The target was NirD, the small subunit of nitrite reductase from Glutamicibacter.

Target sequence: MSTQIEEDTSEATLSLEPLCRSAELERGWGEALWLETTQLALFRTEEDAFFATSHHCPTSGAKVMARGILGDTVVDGDSVATVACPLHKEVYRLDTGECLNADSLPLPVQRLMEIEGQLWMEQIK

Starting nanobody, numbered sequentially rather than by an antibody scheme: DVQLQASGGGSVQAGGSLRLSCVASQNLSTDVRMGWYRQVPGSQRERVALIHRRVKLIAGSVEGRFTISRDNAKNSIYLQMNNLKPEDSAVYYCRADVGGTYWGQGTQVTVSS

In silico complex, binder last:
């Protein structure tokens, strides 16, 4: 694509933060994660997919999402991983944060990558 | 080899606090992954908290009650344990990953109701 010619010369730099080894997480569970002052929830599904979200429930603001109940559901013919807030049972897609069963603000999500057993989180500077 | 010395355990009533310390025999950089694990007899050792660079990982069972920290000048990590519950009773071990895995000898925490 020729769009590179029209791009602004300023650069947004993505940085990768090492989190933990993927083997340190239990399948089917979430864990609270702190990156400096930011609180996140880090999930490993039974299918060995990894997701990070805000630790705050979008509806209540409580720091509970790491204790959310993992699951999956079908959206438009595709199986998607989900987490339910343990307080009010709102169900969010782990890939997008969209709430599936209520009119709720989305659950913020963070992109992860696994390279050679190490989990990394992308951060936009 | 790295030697790790854990201390600060003891007996406390439910709702109380303890601070565990783990001192390394040599200066460890923040790139060294360190953490706290606990074990009840007959069970597997479980990770309670991990610290590596700017990242802290906290087990859900203790989230909001326990805090891990590092003091590089003292070659130490700490586990601040607040609002202790009887189910927190265990032997607590510190761990460091420095080319290999090294464990401290453990310190007993006993929480009575």

All structures and changes in binding described here were predicted by computation, and none was measured.

## Variant 1: R54H and A59H

Both changes lay in the binder's CDR2. Arg54 had formed salt bridges with target Glu17 and Glu36, while Ala59 offered only a backbone hydrogen bond to target Glu31. The predicted effect on binding was a large improvement, and the variant became the baseline.

His54 hydrogen-bonded to target Glu17 and packed against Leu35 and Glu36. His59 reached target Glu26 with a hydrogen bond and rested on Trp29, while binder Gly60 gained a backbone bond to target Gly30. A histidine ring offers polar atoms and a packing surface that alanine lacks, which may have helped, but the two changes could not be credited separately.

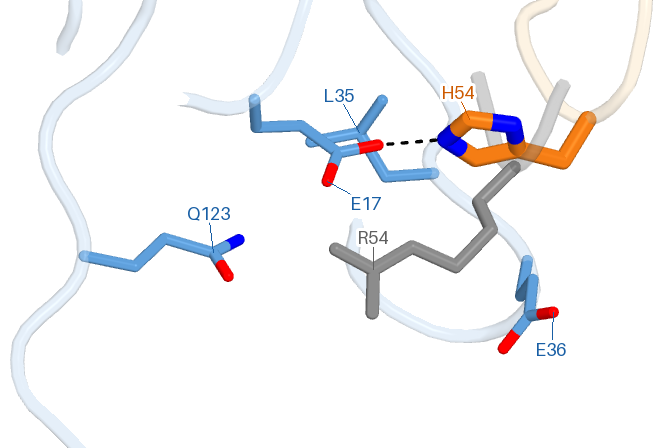
R54H, with the old side chain in gray, the new one in orange, and target Glu17, Leu35, Glu36 and Gln123 in blue. Throughout, dashed lines are the polar contacts of just the one model drawn; some don't hold up in repeat predictions, and the text doesn't count them.

## Variant 2: L50D

Binder Leu50, in CDR2, had lain against target Glu24. Modelled with the target, the L50D variant was seemingly a far weaker binder, and the baseline stood.

No reliable pose emerged. A carboxylate beside target Glu24 would probably be repelled, and the change also removed nonpolar surface.

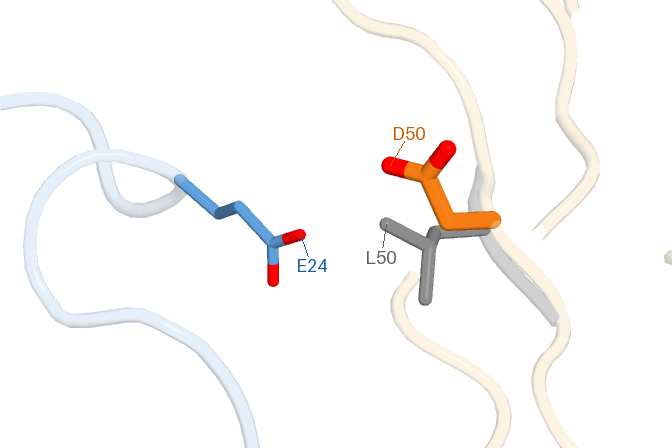
L50D overlaid on the baseline pose, beside target Glu24.

## Variant 3: L57V and H59R

In CDR2, Leu57 had touched target Cys20 and Leu33, and His59 had engaged target Glu26, Trp29 and Glu31. Against the baseline, the pair was predicted to make a much poorer binder and was dropped.

The complex could not be modelled with confidence. Valine may have been too short for the nonpolar patch, or arginine a poor substitute for a compact ring despite the nearby acids.

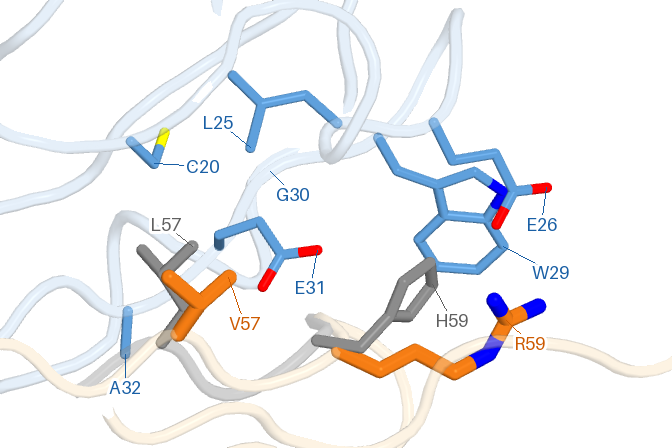
L57V and H59R overlaid on the baseline pose, near target Cys20, Glu26, Trp29 and Glu31.

## Variant 4: K56M

Lys56 of CDR2 had met target Trp34 through both a backbone hydrogen bond and packing. With K56M, predicted affinity was higher than the baseline's, and the change was carried forward.

Met56 made the same contacts, so these alone did not explain the gain. A flexible, uncharged thioether may simply have suited the surroundings of the indole ring better.

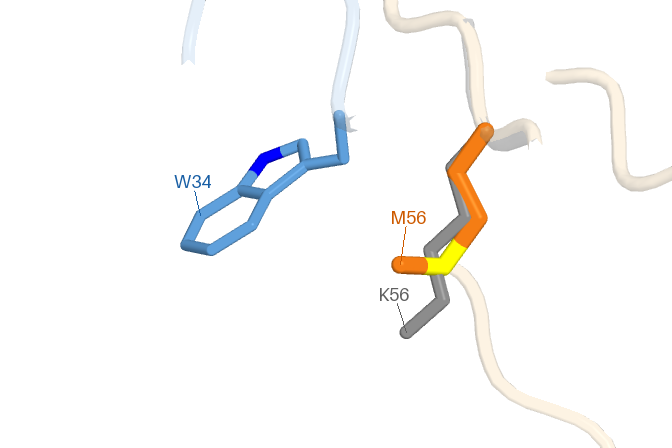
K56M beside target Trp34.

## Variant 5: V55L and I58F

In CDR2, Val55 had grazed target Pro18, Leu19 and Leu33 through Leu35, while Ile58 shared a backbone hydrogen bond with target Ala32. The computed effect on binding was a large impairment, and neither change was kept.

Leu55 packed against target Leu19, Leu33 and Leu35, and Phe58 added contact with target Trp34. However, binder Arg47 lost its salt bridge to target Glu24, and binder Leu50 its packing there. The larger side chains may have gained local contact by shifting the rest of the interface.

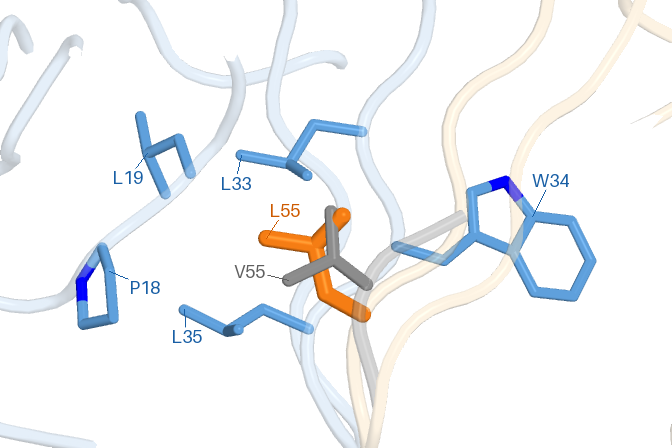
V55L among target Pro18, Leu19, Leu33, Trp34 and Leu35.

## Variant 6: I58F and D97E

Binder Ile58 had bonded to the backbone of target Ala32, and Asp97 of CDR3 sat near the like charge of target Glu24. In the modelled complex, this variant appeared to bind far more weakly and was set aside.

Phe58 touched target Ala32 and Trp34, and Glu97 formed a salt bridge with target Arg21 while staying near Glu24. As in variant 5, binder Arg47 lost its bridge to target Glu24. The repetition cast suspicion on Phe58, although it was not tested alone.

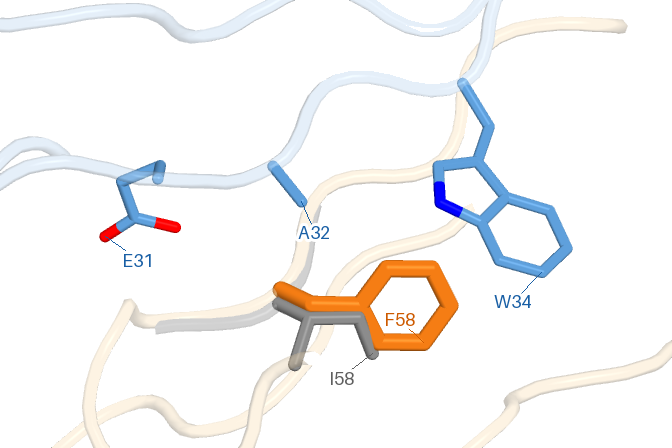
I58F with target Glu31, Ala32 and Trp34.

## Variant 7: M56L and H59A

Binder Met56 had rested on target Trp34, and His59 had contacted target Glu26, Trp29 and Glu31. Together the changes were predicted to leave a far poorer binder, so the baseline remained.

There was no dependable pose to inspect. Alanine could not supply the ring's hydrogen bond or packing, and branched leucine may have fitted the indole less well than methionine.

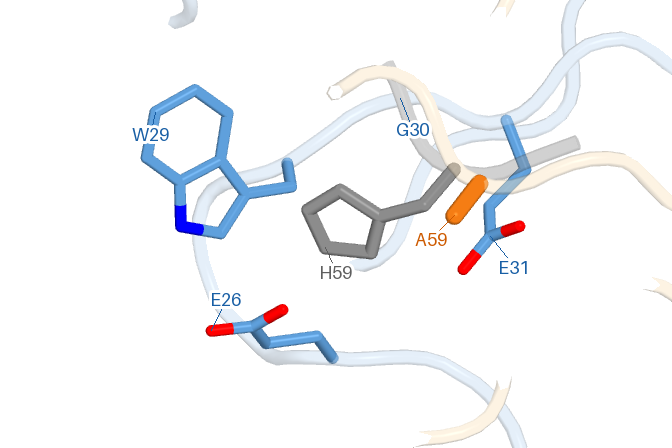
H59A with target Glu26, Trp29, Gly30 and Glu31.

## Variant 8: R33E and L57G

Arg33 of CDR1 had formed a salt bridge with target Glu24 while lying against the like-charged Arg21. Binder Leu57 had covered target Cys20 and Leu33. Computed affinity fell far below the baseline's, and both changes were discarded.

The binder's placement was uncertain. Charge reversal could have turned attraction to target Glu24 into repulsion, while glycine would remove nonpolar packing and loosen the backbone.

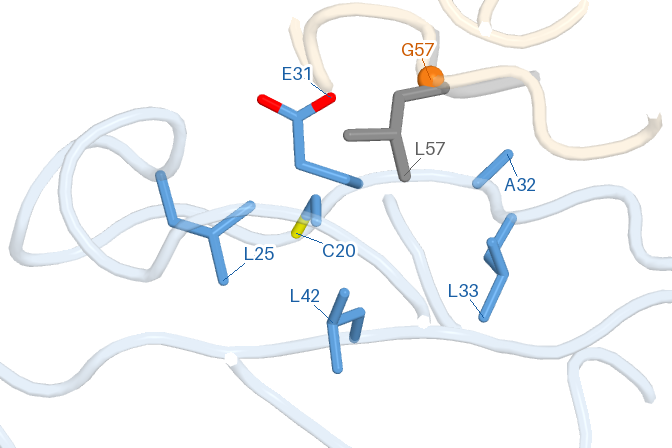
L57G overlaid on the baseline pose, near target Cys20, Leu33 and Leu42.

## Variant 9: V55M and H59W

Binder Val55 had made only light contact around target Leu19 and Leu33, whereas His59 was hydrogen-bonded to target Glu26 beside Trp29. The prediction was a severe loss of binding, and the baseline was retained.

No trustworthy structure resulted. Both replacements were larger, so crowding at either site was a plausible cause.

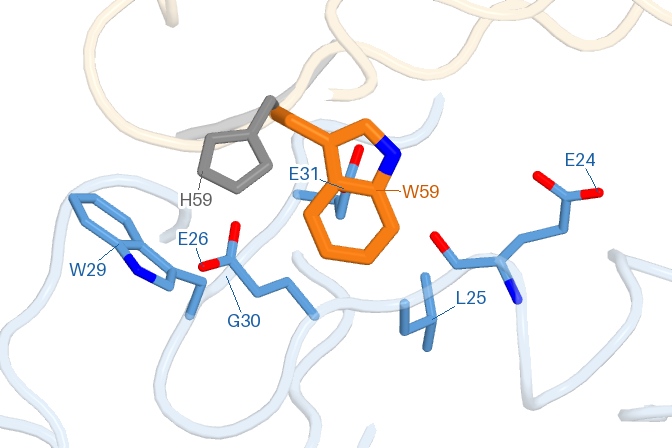
H59W overlaid on the baseline pose, near target Glu26, Trp29 and Glu31.

## Variant 10: L50F and H54R

In the baseline, binder Leu50 touched target Glu24, and His54 packed against target Glu36. Modelled in complex, the variant was seemingly a stronger binder, and it became the new baseline.

Phe50 lay on target Leu19 and Cys20, and the restored Arg54 regained salt bridges to target Glu17 and Glu36. Binder Arg33 gained a hydrogen bond to target Gln118, while His59 lost contact with target Glu31. An aromatic ring on nonpolar residues and a cation between two acids both made chemical sense, and either could have driven the gain.

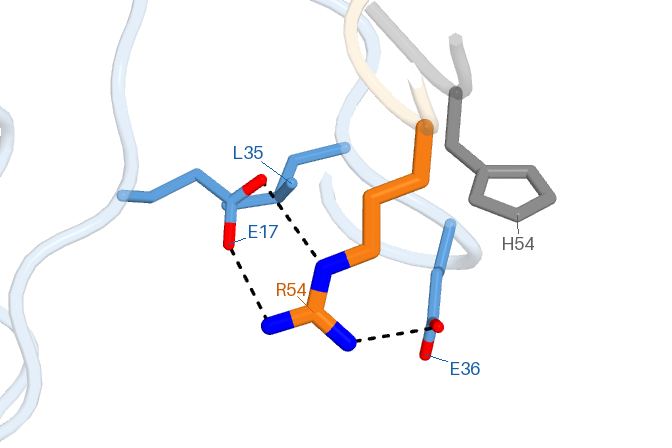
H54R with target Glu17, Leu35 and Glu36.

## Variant 11: V55H

Binder Val55 now packed against target Glu17 and Leu19. Against the baseline, V55H was predicted to give a much poorer binder, so valine stayed.

The histidine hydrogen-bonded to target Glu17 and touched Leu35, but neither it nor binder Phe50 retained packing on target Leu19. The bond from binder Arg33 to target Gln118 also disappeared. A new hydrogen bond apparently could not repay the cost of fitting a larger, polar ring into a mostly nonpolar site.

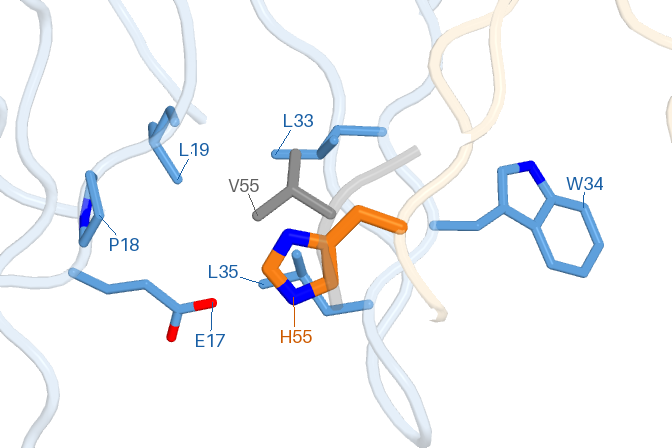
V55H among target Glu17, Leu19, Leu33 and Leu35.

## Variant 12: L57N and H59Q

Binder Leu57 had nestled against target Cys20, Leu33 and Leu42, and His59 against target Glu26 and Trp29. Expected affinity was far lower than the baseline's, and the pair was not adopted.

Asn57 hydrogen-bonded to target Glu31 and the Ala32 backbone but left the nonpolar patch, and Gln59 found no stable partner. Polar bonds, which must compete with water, were probably a poor exchange for the lost packing.

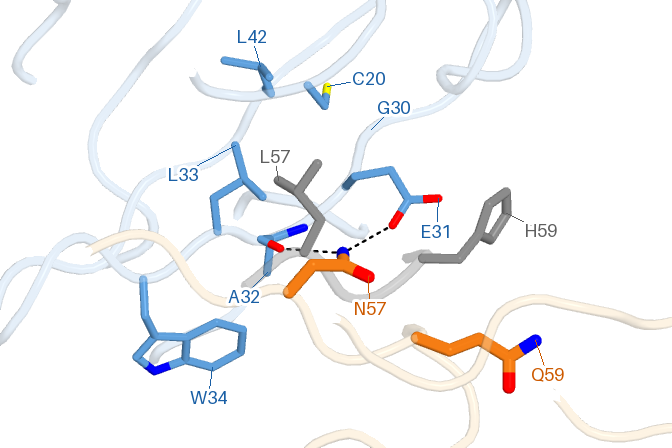
L57N and H59Q with target Cys20, Glu31, Ala32, Leu33 and Leu42.

## Variant 13: L57D and R95F

Binder Leu57 had occupied the same nonpolar patch, while Arg95 of CDR3 only brushed target Glu24. The modelled effect on binding was a large impairment, leaving the baseline in place.

No convincing pose was found. Burying aspartate among nonpolar residues near target Glu31 would probably be costly, though a contribution from Phe95 could not be excluded.

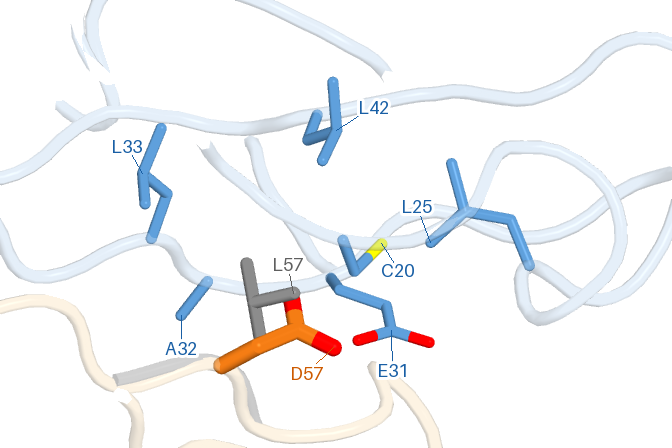
L57D overlaid on the baseline pose, near target Cys20, Glu31, Leu33 and Leu42.

## Variant 14: F50I and L57F

Binder Phe50 had touched target Leu19 and Cys20, and Leu57 had touched target Cys20, Leu33 and Leu42. When modelled, the variant seemed a far weaker binder and was not kept.

Its contacts could not be reliably assigned. Both sites remained hydrophobic, which suggested that shape mattered too: isoleucine may have fallen short, or phenylalanine overfilled its site.

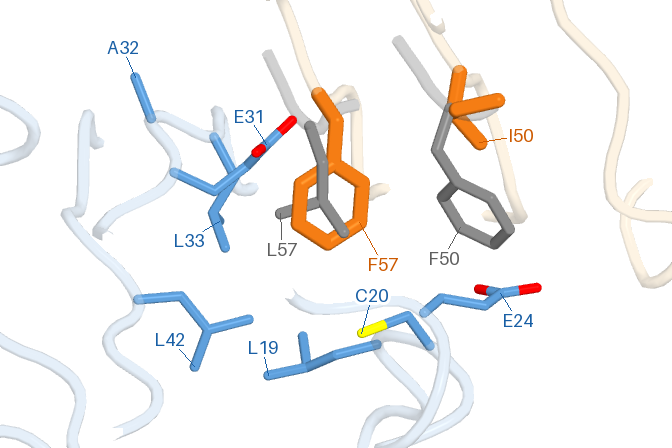
F50I and L57F with target Leu19, Cys20, Leu33 and Leu42.

## Variant 15: V55Y and M56V

Binder Val55 had rested on target Glu17 and Leu19, and Met56 on target Trp34. The changes were predicted to leave binding much poorer than the baseline's, and both were dropped.

Tyr55 hydrogen-bonded to the target backbone at Pro18 and Leu19 and packed against Leu19, Leu33 and Leu35, while binder Phe50 lost target Leu19. Val56 kept its backbone bond to target Trp34 but lost the packing. Excess bulk at 55, insufficient reach at 56, or both may have been responsible.

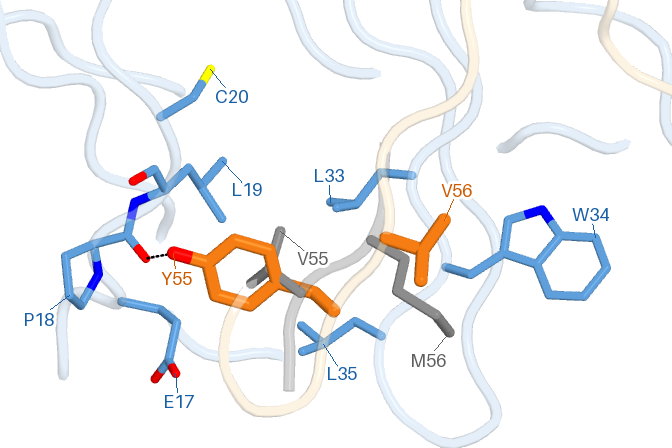
V55Y and M56V with target Pro18, Leu19, Leu33, Trp34 and Leu35.

## Variant 16: R53G and H59A

Arg53 of CDR2 had lain against target Pro18, and His59 had engaged target Glu26 and Trp29. Predicted affinity was much lower, and the baseline held.

The binding geometry was unresolved. Both changes removed contacting side chains, and glycine may also have made the loop more mobile.

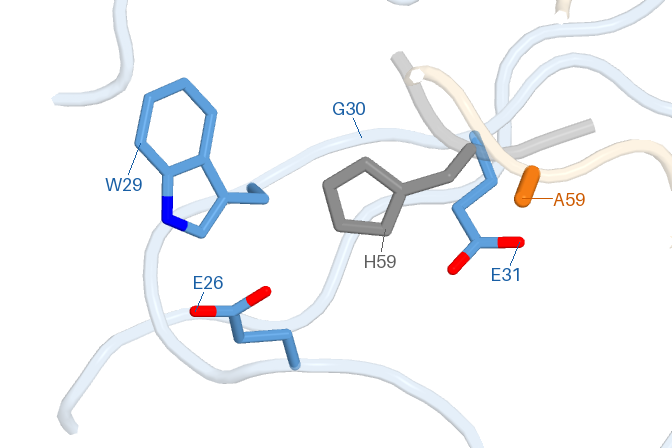
H59A beside target Glu26, Trp29, Gly30 and Glu31.

## What the predictions favored

The best design was variant 10, which differed from the start by L50F, K56M and A59H and was predicted to bind far better.

Final sequence: DVQLQASGGGSVQAGGSLRLSCVASQNLSTDVRMGWYRQVPGSQRERVAFIHRRVMLIHGSVEGRFTISRDNAKNSIYLQMNNLKPEDSAVYYCRADVGGTYWGQGTQVTVSS

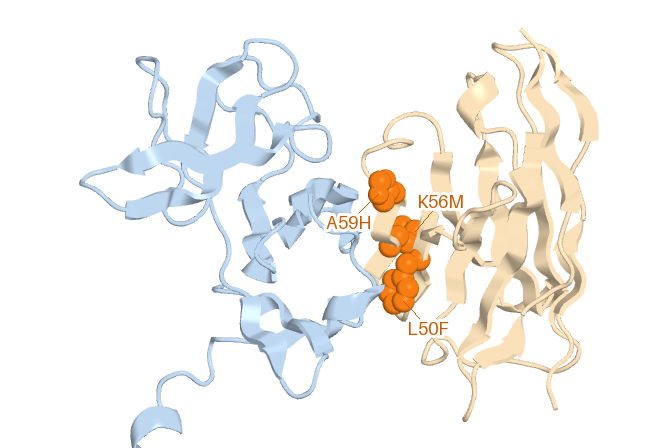
The whole final complex, with the target in pale blue, the binder in pale orange and side chains that differ from the start as orange spheres.

The predictions favored an interface carried by CDR2 and the adjoining framework, with the backbone of binder residues 56, 58 and 60 paired to target Trp34, Ala32 and Gly30. Along it they preferred fitted nonpolar side chains: Phe50 and Val55 on target Leu19, Met56 on target Trp34, and Leu57 on target Cys20, Leu33 and Leu42. Of the retained changes, only K56M was tested alone.

Around this core they favored complementary polar groups: His59 at target Glu26 and Trp29, and arginine at 54, where histidine also served, between target Glu17 and Glu36. Framework Arg47 bridged to target Glu24 and Glu31, and Glu63 to target Arg67.

The clearest things to avoid were aspartate at binder position 50 and histidine at 55. Paired changes also argued, less directly, against extra bulk at 55 or 58 and against replacing Leu57 or His59, even when the replacement made new contacts of its own.